Biochemist: Our target is a haloacid dehalogenase from Kushneria. What is the site like?

Target sequence: MARLKCLIFDCDGTLVDSEPLLAEVLSQTLPEAGLPFRASDYMNEFRGVVYAHIVAELEQRHGAVDETVKKEAEARMRSRLMAGLKDSLIVIEGIEASLDILQPEYLCCVASNGPLNKIRQSMEVSKLGRFFGDHLFSAYDVGHFKPDPELFLHAARVMGVAPEECLVIDDAPVGITAALAAGMQVAHINHFPEEEQTPERAHELLHMKDLPALVHALNQT

Starting minibinder, 66 residues: SEEALRRLRDASYKVLVEKARELKEREGLDFSPRDIKFAARFFLHAYKAGRTTLDDLEKYLEALVR

Predicted starting complex, target first:
């Protein structure tokens, strides 16, 4: 196998524990627009899925919503989400220590289905921005969302590495699918090993603290 | 601190396991380990933001399905 040179991190659920906040905000704002939505729906069906696709699926189930109402609901969602990131963002346990070990040895970047301003604020509030600099990639800017592989392929091109030289770290099925479709190795940070199986082609991580050992082992083969 | 938050999450998870069992018996509600872990994380974010206290912990499990 090719030597790893670049580590591509998902953001939500991988670097920062932002999914409870997102689920909370969606469970407040989507029903205000006439689209029933519980916090459990996010965790069970929509982890890592872009907002527009969530809305489209809910419209398929519950009926179309006026475009003005949808635009206002999205604005409220984004405003509440950005405010909440400042107040309550929790860093994924072990990521900072792992990045202290890995960042001197590997190119590191972030690739997320979220908009760039959310990624930037997450990095600022978490203090993880020092590991990534400006190497933050948003599917909104690329125009392709996970599980489409193009976000990760774009990140590899900008970072100047081949896909086989990349390891993606992601917690969500859409990210694992995108990484495998991109021809990259993927570490699945599995927060729910009782219910979620890591695909055979992916490497399971139960704790982010184990990431450096995994990376070093992959480079020895 | 990261350690203090981890301990609070773990303690909250243990309490929520007991509450999930009580809600299943009393109301027929089923919660997976993922639901319970998520409820603990949901609570922790609200607690860190000052919006809740430990006395309200059970409501985060109910919020997932109501």
């Amino acid at each position: 196998m090719a030597r790893l040179k670049c580590l591509i991190f998902d953001c939500d659920g991988t670097l920062v524990d932002s999914e409870p906040l997102l689920a909370e905000v969606l469970s407040q704002t989507l029903p205000e627009a006439g689209l029933p939505f519980r916090a459990s729906d996010y965790m069970n069906e929509f982890r890592g899925v872009v907002y527009a696709h969530i809305v489209a699926e809910l419209e398929q189930r519950h009926g179309a919503v006026d475009e003005t109402v949808k635009k206002e609901a999205e604005a409220r969602m984004r405003s509440r989400l950005m405010a909440g990131l400042k107040d309550s963002l929790i860093v994924i346990e072990g990521i900072e220590a792992s990045l202290d070990i890995l960042q001197p040895e590997y190119l590191c970047c972030v690739a997320s289905n979220g908009p760039l301003n959310k990624i930037r604020q997450s990095m600022e509030v978490s203090k993880l921005g020092r590991f990534f600099g400006d190497h933050l990639f948003s599917a909104y800017d690329v125009g392709h969302f996970k599980p489409d592989p193009e976000l990760f392929l774009h990140a590899a091109r900008v970072m100047g590495v081949a896909p086989e030289e990349c390891l993606v770290i992601d917690d969500a099925p859409v990210g694992i699918t995108a990484a495998l479709a991109a021809g990259m190795q993927v570490a699945h940070i599995n927060h729910f090993p009782e219910e979620e199986q890591t695909p055979e082609r992916a490497h399971e991580l139960l704790h982010m603290k184990d990431l450096p050992a995994l990376v070093h082992a992959l480079n020895q083969t | 601190s990261e350690e203090a938050l981890r301990r609070l999450r773990d303690a909250s998870y243990k309490v929520l396991v007991e509450k999930a069992r009580e809600l299943k018996e009393r109301e027929g509600l089923d919660f997976s380990p993922r639901d319970i872990k998520f409820a603990a994380r949901f609570f922790l974010h609200a607690y860190k933001a000052g919006r809740t206290t430990l006395d309200d912990l059970e409501k985060y499990l109910e919020a997932l399905v109501r």

Structural biologist: It spans helices and loops, with many acidic side chains around a few hydrophobic ones. The binder meets it mainly through the second of its three helices. Every structure and outcome here is computed, and none is measured.

Biochemist: Take numbered residues as the binder's unless we call them the target's. The first round puts asparagine in place of Arg6, glutamate in place of Arg34 and glutamine in place of Lys37. What happens?

Structural biologist: The modelled interaction gets far weaker, with no reliable placement of the binder. The old residues form salt bridges with the target's Glu93, Glu196 and Glu194, respectively. Losing so much positive charge probably suits this acidic surface badly. The parent sequence, our best so far, stays until something beats it.

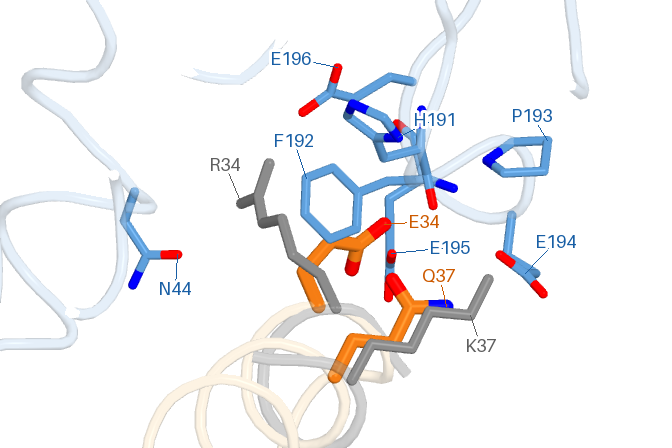
Glutamate in place of Arg34 and glutamine in place of Lys37, overlaid on the parent's pose near target Glu194 and Glu196, with old side chains gray, new ones orange and target residues blue. In every panel, a dashed line is a polar contact in that particular model; some don't hold up in repeat predictions, and the text doesn't count them.

Biochemist: What about histidine in place of Arg9, and tyrosine in place of both Leu44 and His45?

Structural biologist: That is a far poorer predicted binder, without a dependable pose. In the parent, Arg9 pairs with target Glu93, while Leu44 and His45 rest against target Ile90 and Ser88. No single change can be blamed.

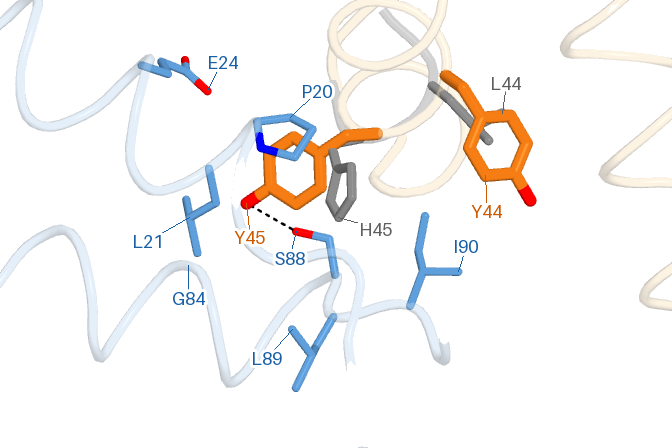
Tyrosine in place of Leu44 and His45, near target Ser88 and Ile90.

Biochemist: And valine in place of Phe38, again with tyrosine in place of His45?

Structural biologist: Predicted binding is about level. Valine keeps target Met43 and adds its Phe192, but loses its Glu19, Pro20 and Ala23. Tyrosine reaches the target's Pro20, Leu21 and Gly84 backbone, so gains may offset losses.

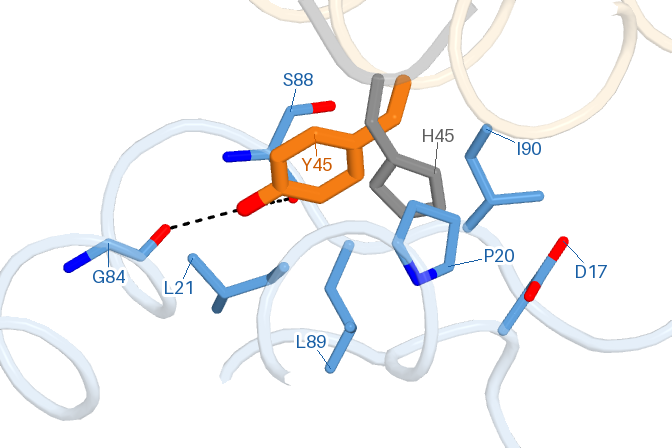
Tyrosine in place of His45, near target Pro20, Leu21 and Gly84.

Biochemist: Histidine in place of Glu2, with asparagine in place of Pro33?

Structural biologist: The modelled interaction is essentially unchanged. Position 2, in the first helix, lets go of target Glu93 and Gly94, while Asn33 adds hydrogen bonds to target Glu194 and Glu195, perhaps an even trade.

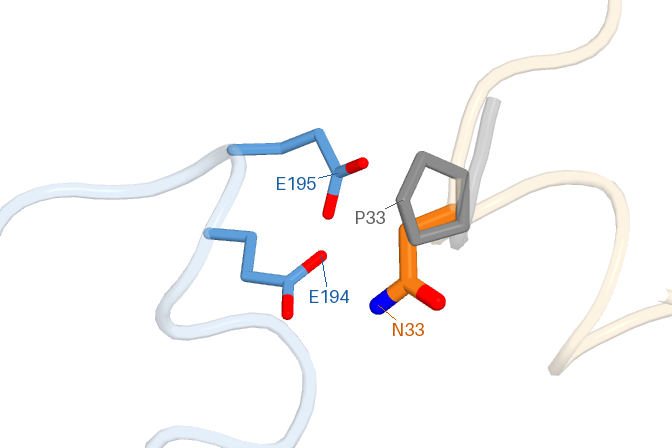
Asparagine in place of Pro33, beside target Glu194 and Glu195.

Biochemist: How does methionine in place of Phe38 do?

Structural biologist: It is a comparable predicted binder, so the parent stays. Of the ring's target partners, methionine keeps only Met43, which suggests that an aromatic group is dispensable here.

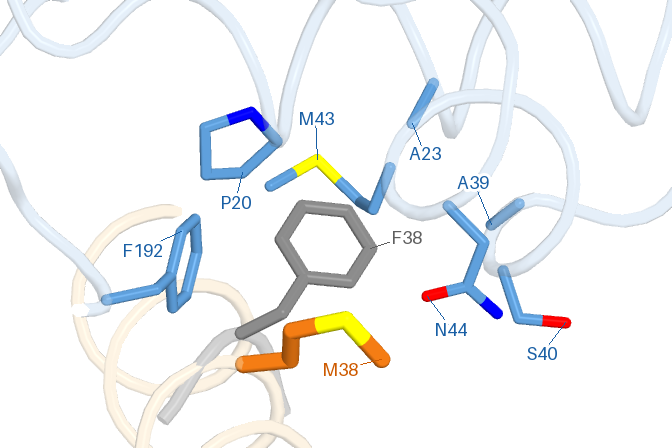
Methionine in place of Phe38, near target Pro20 and Met43.

Biochemist: Tyrosine in place of Ser32, isoleucine in place of Arg34 and aspartate in place of Leu64?

Structural biologist: The modelled interaction becomes much weaker, and the pose is uncertain. In the parent, Ser32 hydrogen-bonds to target Glu195, Arg34 to target Asn44, and the Leu64 backbone to target Ser40. Isoleucine cannot supply arginine's polar side-chain contacts, though any of the changes could contribute.

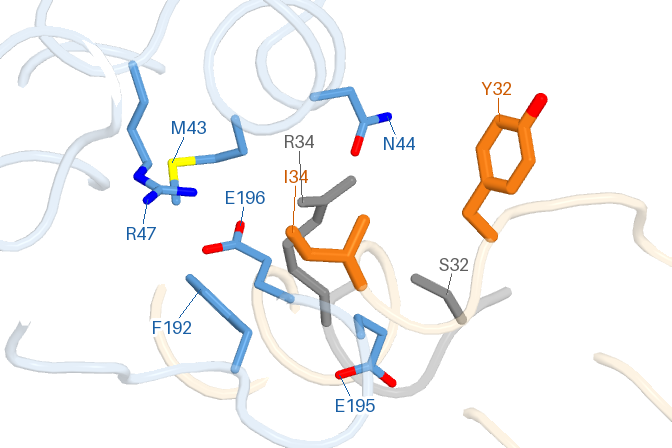
Isoleucine in place of Arg34 and tyrosine in place of Ser32, near target Asn44 and Glu195.

Biochemist: What does tyrosine in place of Lys37 do?

Structural biologist: It gives a much poorer predicted binder that cannot be placed reliably. Lysine lies against target Phe192 and pairs with target Glu194. Tyrosine removes the charge, and its rigid ring may be too bulky here.

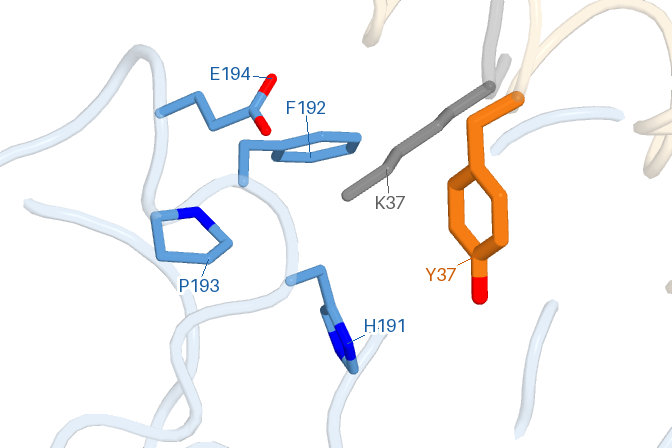
Tyrosine in place of Lys37, near target Phe192 and Glu194.

Biochemist: And methionine in place of Phe42?

Structural biologist: The modelled interaction gets stronger, and this becomes the parent sequence. From the middle of the second helix, methionine keeps the contacts with target Pro20 and Glu24 and also reaches target Ala39. A flexible chain may follow this surface better than a flat ring.

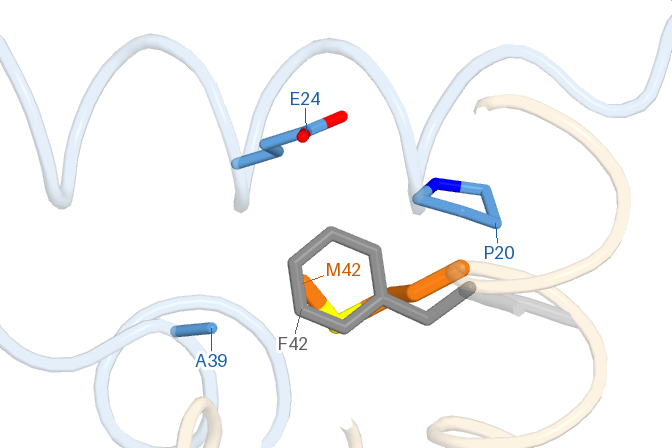
Methionine in place of Phe42, with target Pro20, Glu24 and Ala39.

Biochemist: Isoleucine in place of Phe38, valine in place of Leu44 and alanine in place of Val65?

Structural biologist: Predicted binding is far weaker. Position 38 retains only target Met43, Val44 hardly reaches target Ile90, and position 65 loses a glancing contact with target Arg38. Shrinking all three side chains probably leaves the interface too loosely packed.

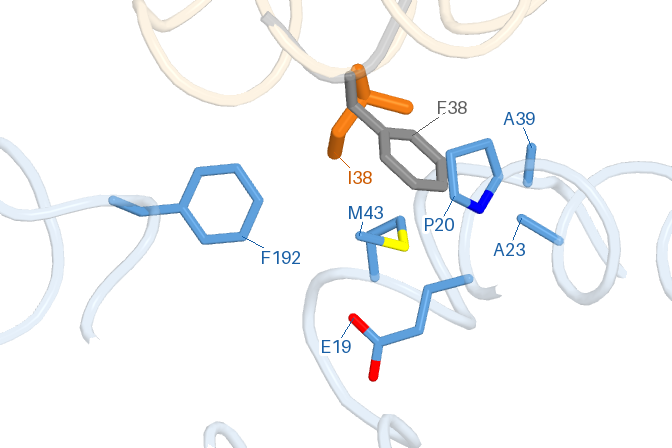
Isoleucine in place of Phe38, near target Pro20 and Met43.

Biochemist: Glutamine in place of both Glu2 and Arg34, plus arginine in place of Leu44?

Structural biologist: This is a far poorer predicted binder, with no trustworthy pose. Glutamine cannot form Arg34's salt bridges to target Glu195 and Glu196, and arginine brings charge to where leucine meets the target's hydrophobic Ile90. Either could matter, as could the change at Glu2.

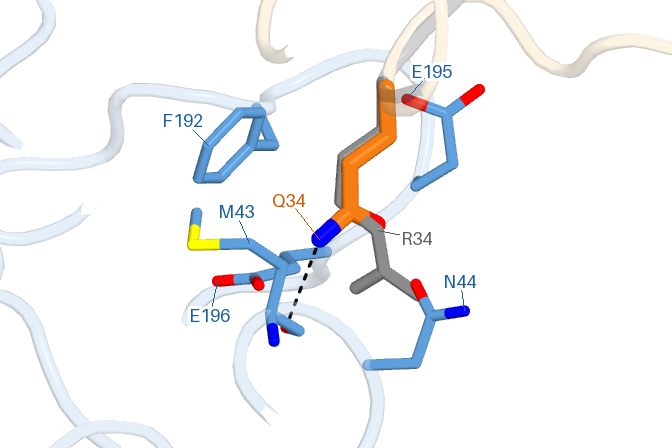
Glutamine in place of Arg34, near target Glu195 and Glu196.

Biochemist: What about methionine in place of Phe38, now with lysine in place of Arg51?

Structural biologist: Together they make a better predicted binder, and both carry forward. Met38 touches target Pro20 and Met43, a smaller patch than the ring covers, and loop residue 51 loses its salt bridge to target Glu24. These contacts do not explain the gain.

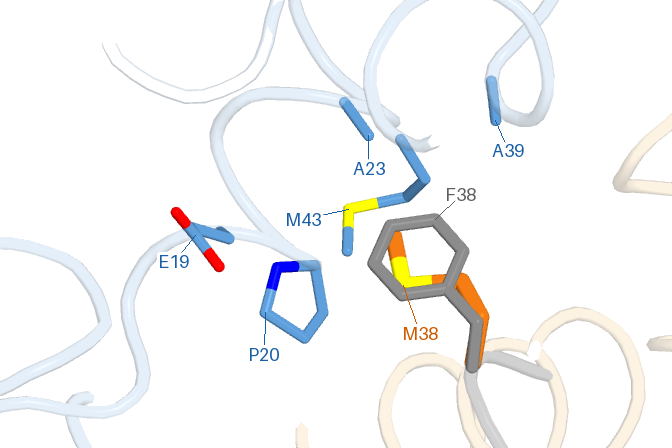
Methionine in place of Phe38, near target Glu19, Pro20 and Met43.

Biochemist: Glutamate in place of Asp35, asparagine in place of Lys37 and serine in place of Arg66?

Structural biologist: The modelled interaction strengthens, so all three join the parent sequence. The longer Glu35 hydrogen-bonds to target Asn44, where aspartate has no steady contact. Asn37 stays against target Phe192 without the salt bridge, and position 66 remains peripheral. The new bond may help, but its effect is not isolated.

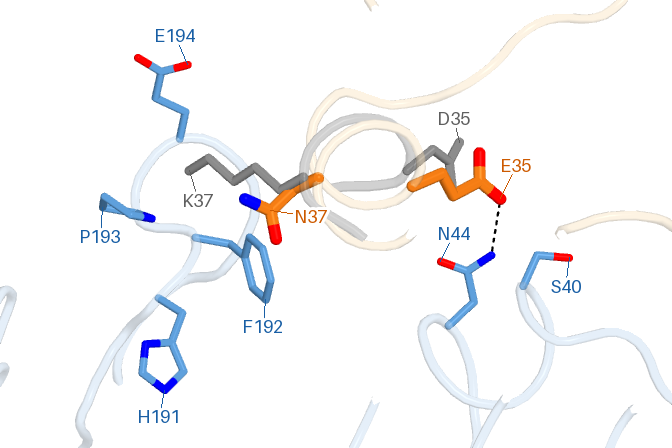
Asparagine in place of Lys37 and glutamate in place of Asp35, near target Phe192 and Asn44.

Biochemist: How does tyrosine in place of Arg34 fare?

Structural biologist: It is a poorer predicted binder. The ring keeps the packing against target Met43, Phe192 and Glu195, but the bond to target Asn44 goes, and the salt bridge to target Glu196 becomes a hydrogen bond. Arginine's charged tip seems to matter.

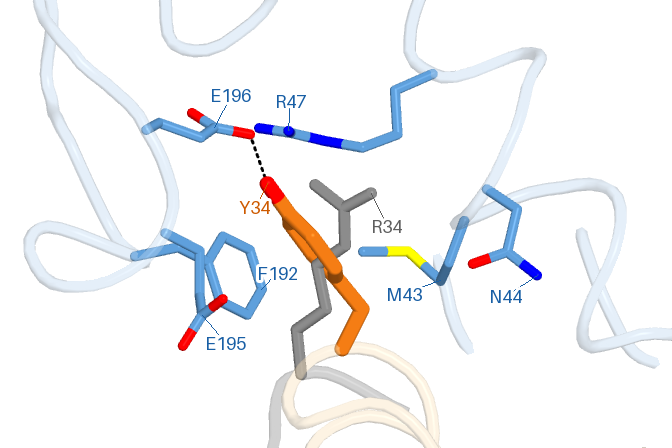
Tyrosine in place of Arg34, near target Asn44, Phe192 and Glu196.

Biochemist: And phenylalanine in place of Met38?

Structural biologist: The modelled interaction gets weaker, even though the ring adds contacts with target Ala23 and Ala39. This isolates a preference for methionine in the current parent. Since the two tie in the starting design, the benefit may depend on neighbours such as Met42.

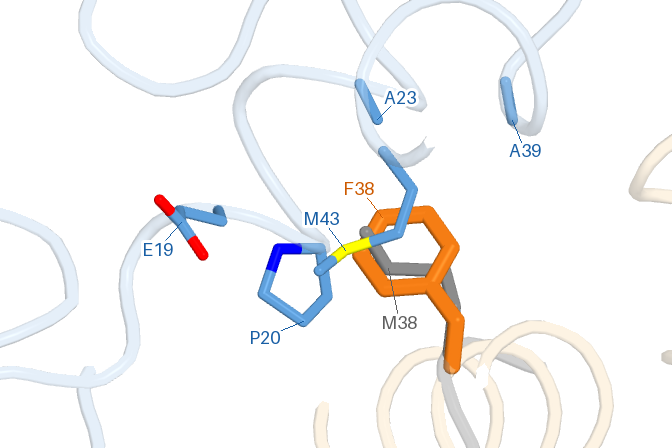
Phenylalanine in place of Met38, near target Ala23, Ala39 and Met43.

Biochemist: Leucine in place of Arg41, valine in place of Leu44 and glutamine in place of Val65?

Structural biologist: Predicted binding weakens sharply, and no reliable pose emerges. Leucine cannot replace Arg41's salt bridge to target Asp17, and valine has less reach toward target Ile90. Both are plausible causes, while Val65 only grazes the target.

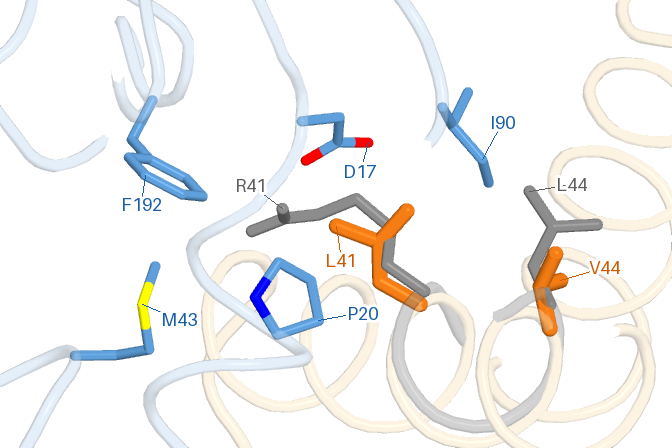
Leucine in place of Arg41 and valine in place of Leu44, near target Asp17 and Ile90.

Biochemist: What about tryptophan in place of Arg41?

Structural biologist: That is a much poorer predicted binder. The ring lies against target Asp17, Pro20 and Ile90 but cannot pair with the aspartate's charge, and Arg9 loses its salt bridge too. Added packing apparently cannot make up for that.

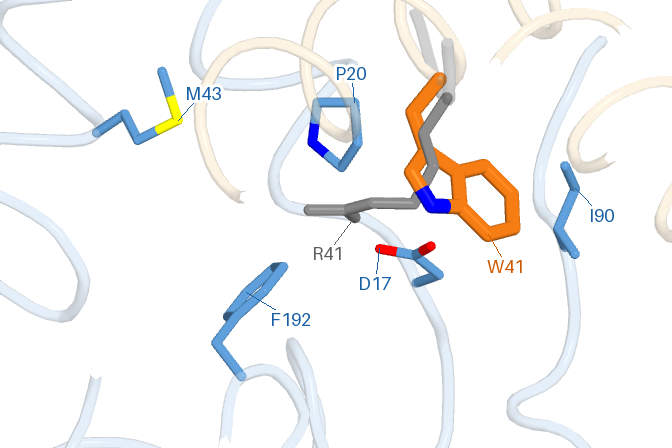
Tryptophan in place of Arg41, near target Asp17, Pro20 and Ile90.

Biochemist: Tyrosine in place of Met38, tryptophan in place of Leu64 and glutamate in place of Ser66?

Structural biologist: The modelled interaction is far weaker. Tyr38 exchanges target Glu19 and Pro20 for target Phe192, and Trp64 packs by target Ala39 and Ser40 without the former backbone hydrogen bonds. Glu66 stays peripheral, and Glu35 loses its bond to target Asn44. The large rings may disturb the fit.

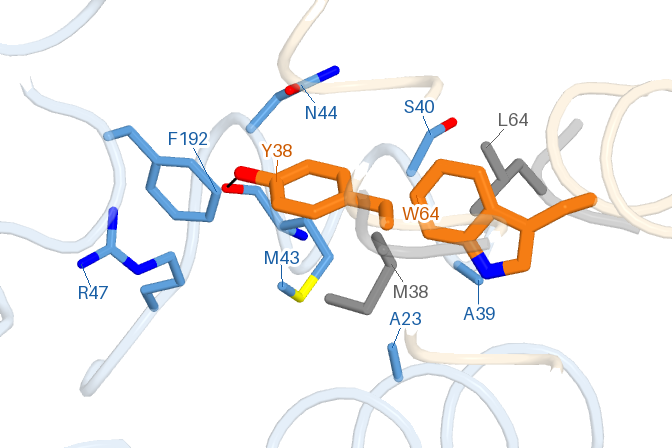
Tyrosine in place of Met38 and tryptophan in place of Leu64, near target Ser40, Met43 and Phe192.

Biochemist: Which design comes out best overall?

Structural biologist: The one from round twelve, a far better predicted binder than the start, with a confidently modelled interface. It carries Glu35, Asn37, Met38, Met42, Lys51 and Ser66.

Its sequence: SEEALRRLRDASYKVLVEKARELKEREGLDFSPREINMAARMFLHAYKAGKTTLDDLEKYLEALVS

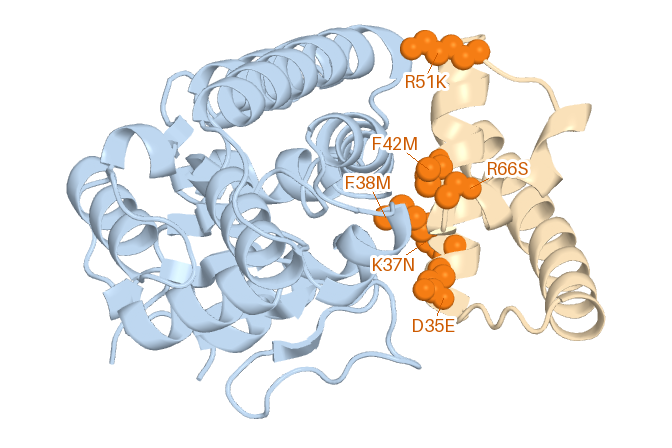
The whole final complex, with the target pale blue, the binder pale orange and side chains that differ from the start as orange spheres.

Biochemist: So what does this target want from a binder?

Structural biologist: The predictions favor positive charge facing its acids: Arg34 at target Glu196, Arg41 at target Asp17 and, on less direct evidence, Arg6 and Arg9 at target Glu93. They favor flexible methionines at 38 and 42, around target Pro20. The best design also keeps Leu44 against target Ile90, His45 and Lys48 by target Ser88, Glu35 bonded to target Asn44, and the Leu64 backbone bonded to target Ser40.

Position 37 accepts lysine or, in the final setting, asparagine. The predictions argue against tyrosine at 34 or 37, tryptophan at 41, and combinations that strip positive charge from the acid-facing positions or shrink several hydrophobic side chains at once.